Mutations in a minibinder against a Staphylococcus YopX family protein

The starting design was a 65-residue minibinder that lay with its fourth strand paired along a strand of the target, a Staphylococcus YopX family protein, and its helix against a nearby loop.

Target sequence: MVPKFRVWETDRKAMHYTDENLVICFSDNGVDVIDHTTFSSSCMDIDNFELMQSTGLFNLDGNEIYIGDILKMKDGYTQVVFHEDNTTYGIYLEDKEGGGNPISDYSTRISLNHIKGTIEGNKYEHPHLLKE

Starting design: MLKARLYVLENGEWVERSREELPDDATLSDMINRGKEVARDYERAAFLVEDPAENKEYLLIIKNR

Modelled complex:
């Protein structure tokens, strides 16, 4: 299984998905992202970026959900967040005030990989959806 | 030896197509060049290279079309 990621390039304000010519290098020192679209004599490091992994989950329209996505639910907008601290583990949908539930609470009965809600944007391209 | 696997995108899923080993001293350029070579006939491919001795992993995403 190949994990899917997307990369927000902060300086250019551009989102890159891992269906583009990128190298993602994972090591004990962190993560490096390299653009290899042209590799005749150089590749270009992306120095200022945010890495977001796909959740492996989809909304009802079949769109893949990534960490940092903003979903419109019946009760308002939520952000997809990963937690790994004290009492919370996994992927949550959280409102702007930090309240939220595990994303699995919103799965359909027919397919646990499909989440109720509409992907309206993400925290980097559409920060205003969370009124921030 | 570095462990390398080629995946190709078929029907929305990554399918492993081949495995190979690369020399321990393979550079990032070596990995990229090899990945592009083995993936040349596919629209979308991923070349996963693992270096367990250095605890490093390289995910090379290749888009040809």
């Amino acid at each position: 299984m190949v994990p899917k990621f997307r990369v927000w390039e902060t300086d250019r304000k551009a989102m890159h998905y891992t269906d583009e010519n990128l190298v993602i290098c994972f090591s004990d020192n962190g993560v490096d992202v390299i653009d290899h679209t042209t590799f005749s004599s150089s590749c270009m490091d992306i120095d200022n970026f945010e890495l977001m992994q796909s959740t492996g989950l989809f909304n009802l329209d079949g769109n893949e959900i990534y960490i940092g996505d903003i979903l419109k639910m019946k009760d308002g907008y939520t952000q997809v967040v990963f937690h790994e601290d004290n009492t919370t583990y996994g992927i949550y949908l959280e409102d702007k005030e930090g309240g939220g539930n595990p994303i699995s609470d919103y799965s359909t009965r027919i397919s646990l990989n499909h989440i109720k809600g509409t992907i309206e944007g993400n925290k980097y391209e559409h920060p205003h959806l969370l009124k921030e | 030896m570095l462990k390398a696997r080629l995946y190709v995108l078929e029907n929305g899923e990554w399918v492993e197509r081949s495995r190979e080993e690369l020399p321990d001293d393979a550079t990032l350029s070596d990995m990229i060049n090899r990945g592009k070579e083995v993936a040349r006939d596919y629209e979308r491919a991923a070349f996963l290279v693992e270096d367990p001795a250095e605890n490093k992993e390289y995910l090379l995403i290749i888009k040809n079309r």

Backbone hydrogen bonds joined binder E57, L59 and I61 to target F26, I24 and L22, respectively. From the binder's helix, I32 and K36 met target H36, while binder Y7, W14 and A46 gathered around target V2. All structures and binding effects described here were computed, not measured. Each mutant was made from and compared with the reference, the best design up to that point.

1. I32->F had an unfavorable predicted effect on binding. The helix isoleucine had rested against target V23 and H36, and the mutant could not be placed reliably on the target. Phenylalanine is also hydrophobic, so its larger, rigid ring was the likely difficulty.

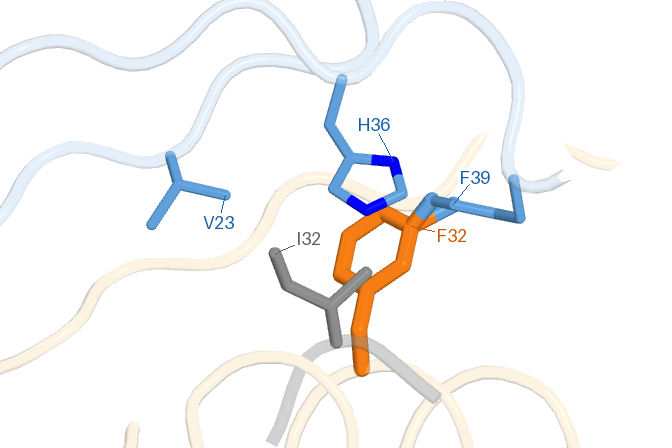
I32->F beside target V23, H36 and F39, with the old side chain gray, the new one orange and target residues blue. The close-ups each come from a single predicted structure, whose polar contacts are dashed; the text goes by what most predictions agree on, which may be fewer bonds.

2. With L28->R, N33->D and K36->E together, the modelled grip was far looser. Of these helix residues, L28 had grazed target V23 and I34, N33 had grazed target F39, and K36 had lain against target H36 and hydrogen-bonded to its backbone. No dependable complex emerged. Glutamate cannot donate that hydrogen bond, but with three charges changed at once, no single mutation could be blamed.

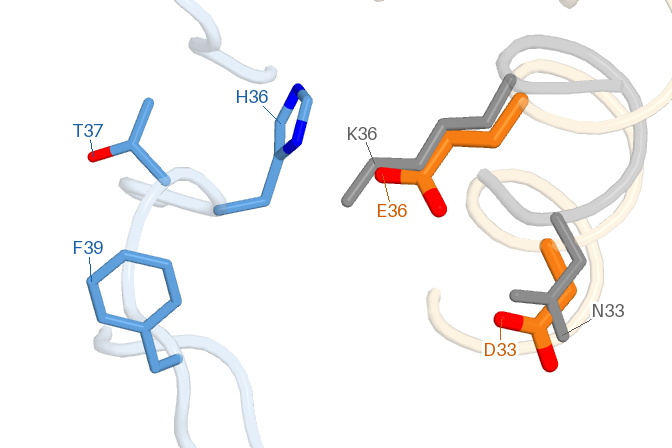
K36->E and N33->D with target H36, T37 and F39.

3. For S29->M, binding was expected to hold about level. The helix serine had no consistent partner, whereas the longer methionine reached target C43. The added contact brought no evident benefit, and serine was kept.

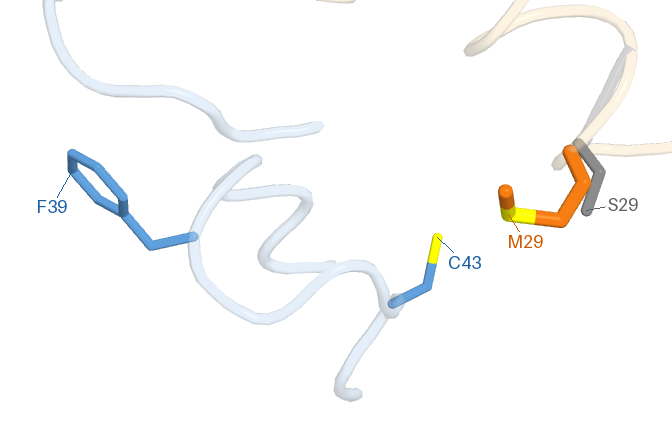
S29->M with target F39 and C43.

4. The computed effect of E57->R was unfavorable. E57, on the fourth strand, had paired with target F26 through its backbone, and the mutant's position was uncertain. Arginine could in principle make the same bond, so that contact did not explain the loss; the charge reversal may have mattered.

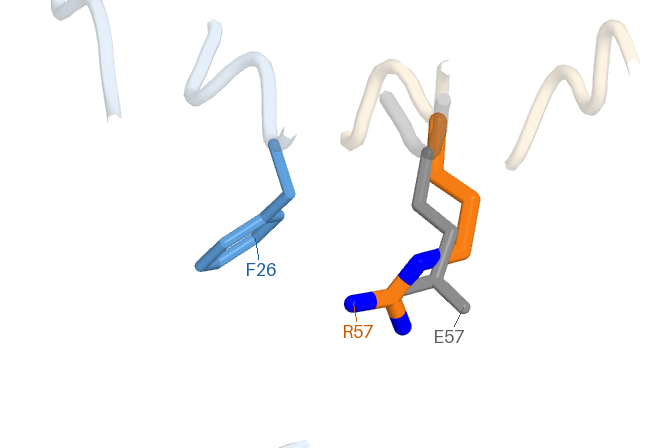
E57->R with target F26.

5. The N55->G mutant's predicted grip was looser. At the start of the fourth strand, N55 had leaned on target D28 and hydrogen-bonded to it. The mutant found no well-defined placement. Glycine removes the polar side chain and frees the backbone, and either could have unsettled this end of the strand.

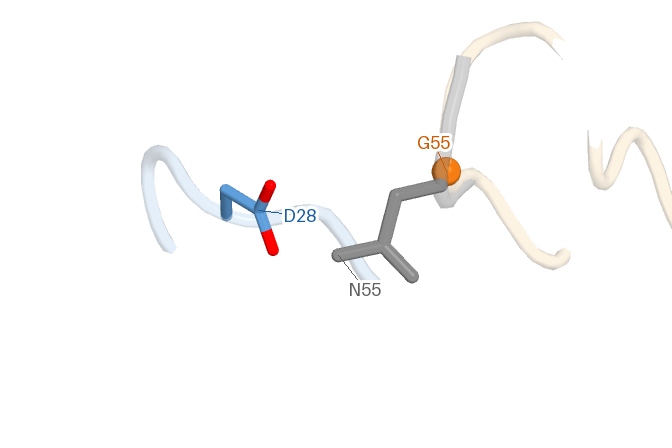
N55->G with target D28.

6. For N33->R, R44->M and L60->I together, binding was expected to rise. On the helix, R33 only brushed target F39, as the asparagine had. On the third strand, M44 took over the arginine's contact with target D19. On the fourth, I60 kept the leucine's contact with target V23 but lost target H36, on which binder K36 also ceased to pack. Isoleucine's preference for strands may have helped, but the contacts did not explain the gain or single out a mutation. All three were carried into the new reference.

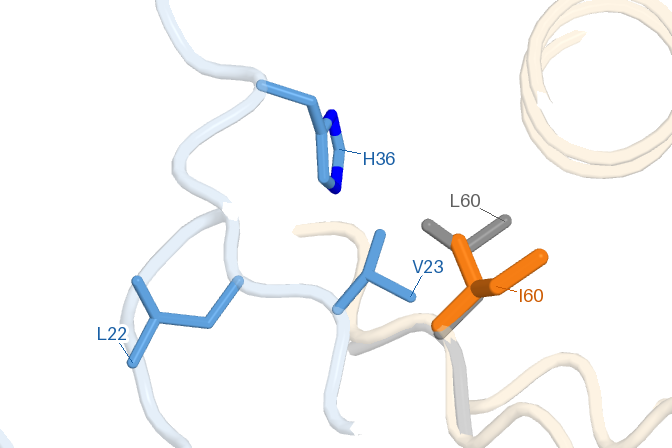
L60->I with target L22, V23 and H36.

7. Y58->M had a strongly unfavorable predicted effect. The tyrosine had covered target C25 in the middle of the paired strands, and the mutant gave no trustworthy arrangement. A slim, flexible methionine probably could not replace the broad face of the ring.

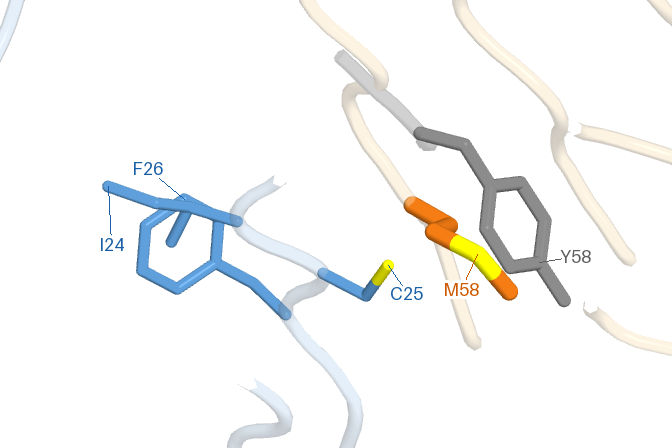
Y58->M with target I24, C25 and F26.

8. The K56->Q mutant's modelled grip was much looser. This fourth-strand lysine had lain against target S27, and where the mutant sat was unresolved. That modest contact hardly explained so large a loss, although the positive charge may have complemented neighboring target D28.

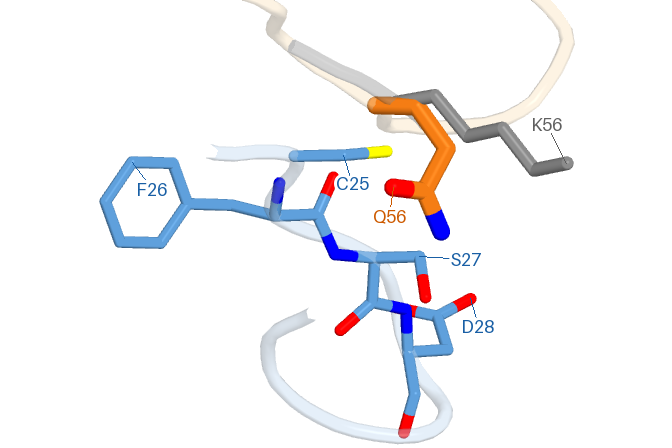
K56->Q, overlaid on the reference's pose, with target C25, F26, S27 and D28.

9. For K36->R, binding was expected to rise. In the reference, this helix lysine only skimmed target H36 and F39. Arginine hydrogen-bonded to both the backbone and side chain of target H36 and lay against F39, while binder I61 gained contact with target D19. Its longer reach and flat, donor-rich tip plausibly suited a loop offering both acceptors and an aromatic ring. This mutant became the reference.

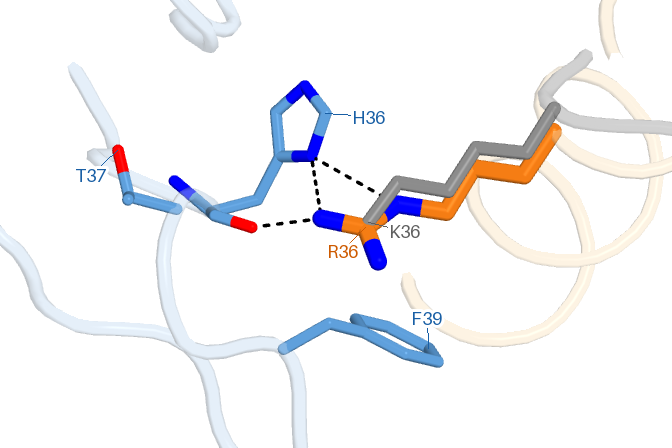
K36->R with target H36, T37 and F39.

10. The predicted effect of I32->M was roughly neutral. The helix isoleucine by then touched target V23, H36 and F39. Methionine kept V23 and H36 but let go of F39, and binder I61 lost target D19. A flexible chain apparently fitted where phenylalanine had not, but isoleucine stayed.

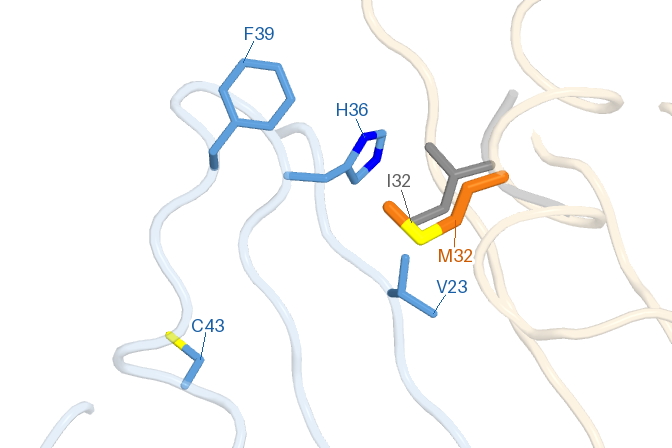
I32->M with target V23, H36, F39 and C43.

11. With W14->V, K56->V and Y58->A together, the computed grip was far looser. W14, on the second strand, had contacted target V2, while K56 and Y58 had met target S27 and C25. The mutant could not be positioned with confidence. The result agreed with the earlier single mutations at binder positions 56 and 58, and left the tryptophan's own contribution unknown.

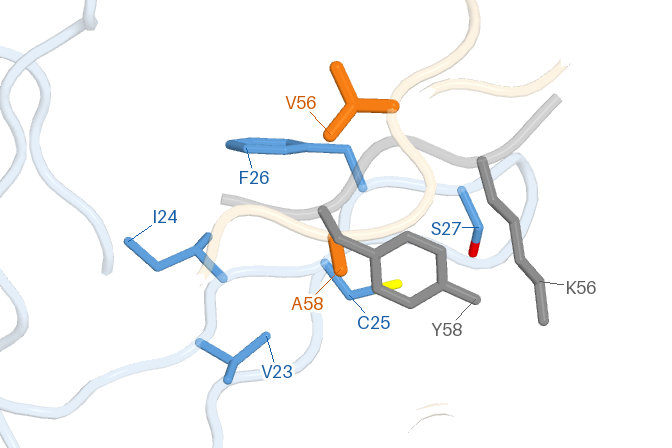
Y58->A and K56->V, overlaid on the reference's pose, with target V23, I24, C25, F26 and S27.

12. I61->K had an unfavorable modelled effect. The fourth-strand isoleucine had touched target T18, D19 and E20. Lysine preserved the backbone bonds to target L22 and H36, stayed against T18 and added hydrogen bonds to its backbone and side chain, but lost D19 and E20. The new bonds perhaps failed to repay the cost of partly burying a charge.

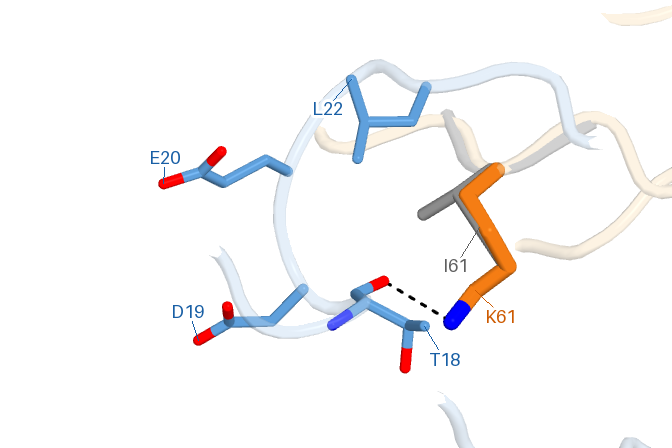
I61->K with target T18, D19, E20 and L22.

13. For R36->K, L59->A and I62->V together, binding was expected to fall sharply. R36 had engaged target H36 and F39. On the fourth strand, L59 had nestled against target F5 and I24, while I62 only grazed target N21 and H36. No reliable complex was obtained. Reverting the arginine undid an earlier gain, and alanine probably left hydrophobic surface uncovered, but their shares could not be separated.

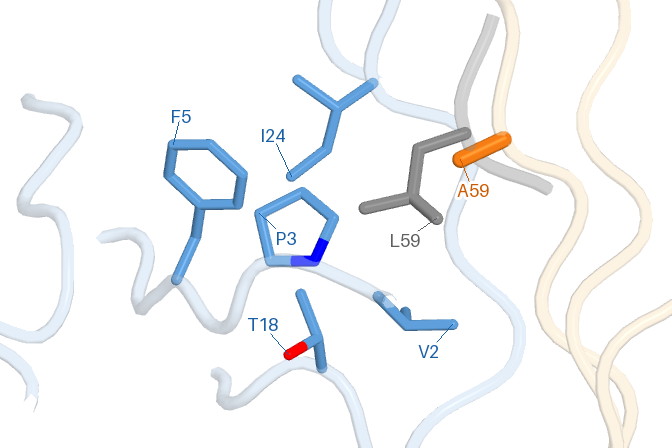
L59->A, overlaid on the reference's pose, with target V2, P3, F5, T18 and I24.

14. The I32->V mutant's predicted grip was looser. The shorter side chain still met target H36 and F39 but no longer reached V23, and binder I61 lost target D19. That last contact had also vanished in the neutral methionine mutant, which made the loss of V23 the likelier cause.

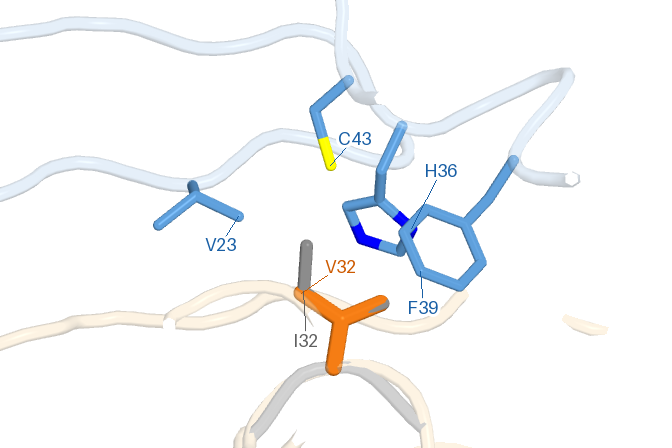
I32->V with target V23, H36, F39 and C43.

15. For E57->D, binding was expected to hold about steady. Aspartate maintained the backbone pairing with target F26. Set beside the arginine mutant, this suggested that charge mattered more here than the length of the acidic side chain. Glutamate was retained.

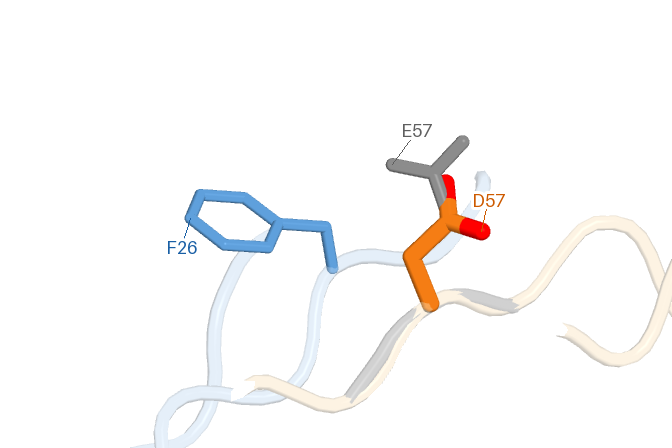
E57->D with target F26.

16. The computed effect of I61->W was favorable. Tryptophan kept the backbone bonds to target L22 and H36 and the contact with T18, and exchanged target D19 and E20 for V2, F5 and I24. Binder L59 shifted from target F5 to P3 and F26, and binder I60 gained target H36. The large ring seemed to cover a hydrophobic patch that isoleucine had not reached. This mutant became the reference.

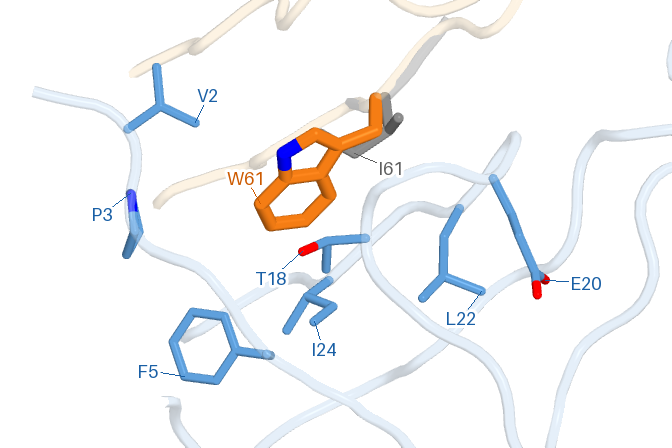
I61->W with target V2, P3, F5, T18, E20, L22 and I24.

The best design overall carried N33->R, K36->R, R44->M, L60->I and I61->W. It was predicted to bind far better than the starting design, with a confidently modelled interface.

Final design: MLKARLYVLENGEWVERSREELPDDATLSDMIRRGREVARDYEMAAFLVEDPAENKEYLIWIKNR

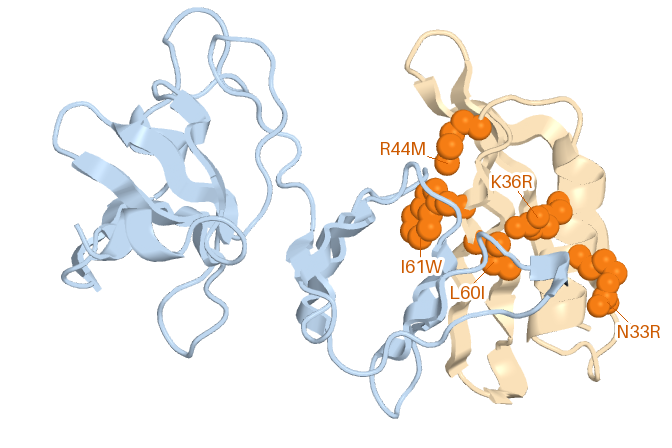
The final complex, with the target pale blue, the binder pale orange and side chains that differ from the start as orange spheres.

Against this target, the predictions favored a binder strand paired with target L22, I24 and F26. Along it they favored a large aromatic at binder position 61 facing target V2, F5 and I24, tyrosine at 58 over target C25, an acidic residue at 57, and asparagine at 55 and lysine at 56 beside target D28 and S27. Hydrophobic residues at binder positions 59 and 60 completed the packing, though neither was varied alone. On the binder's helix, they favored arginine at 36 for target H36 and F39, and a medium-sized hydrophobic residue at 32 able to reach target V23. They disfavored phenylalanine or valine at binder position 32, glycine at 55, glutamine at 56, a positive charge at 57 or 61, and loss of the ring at 58.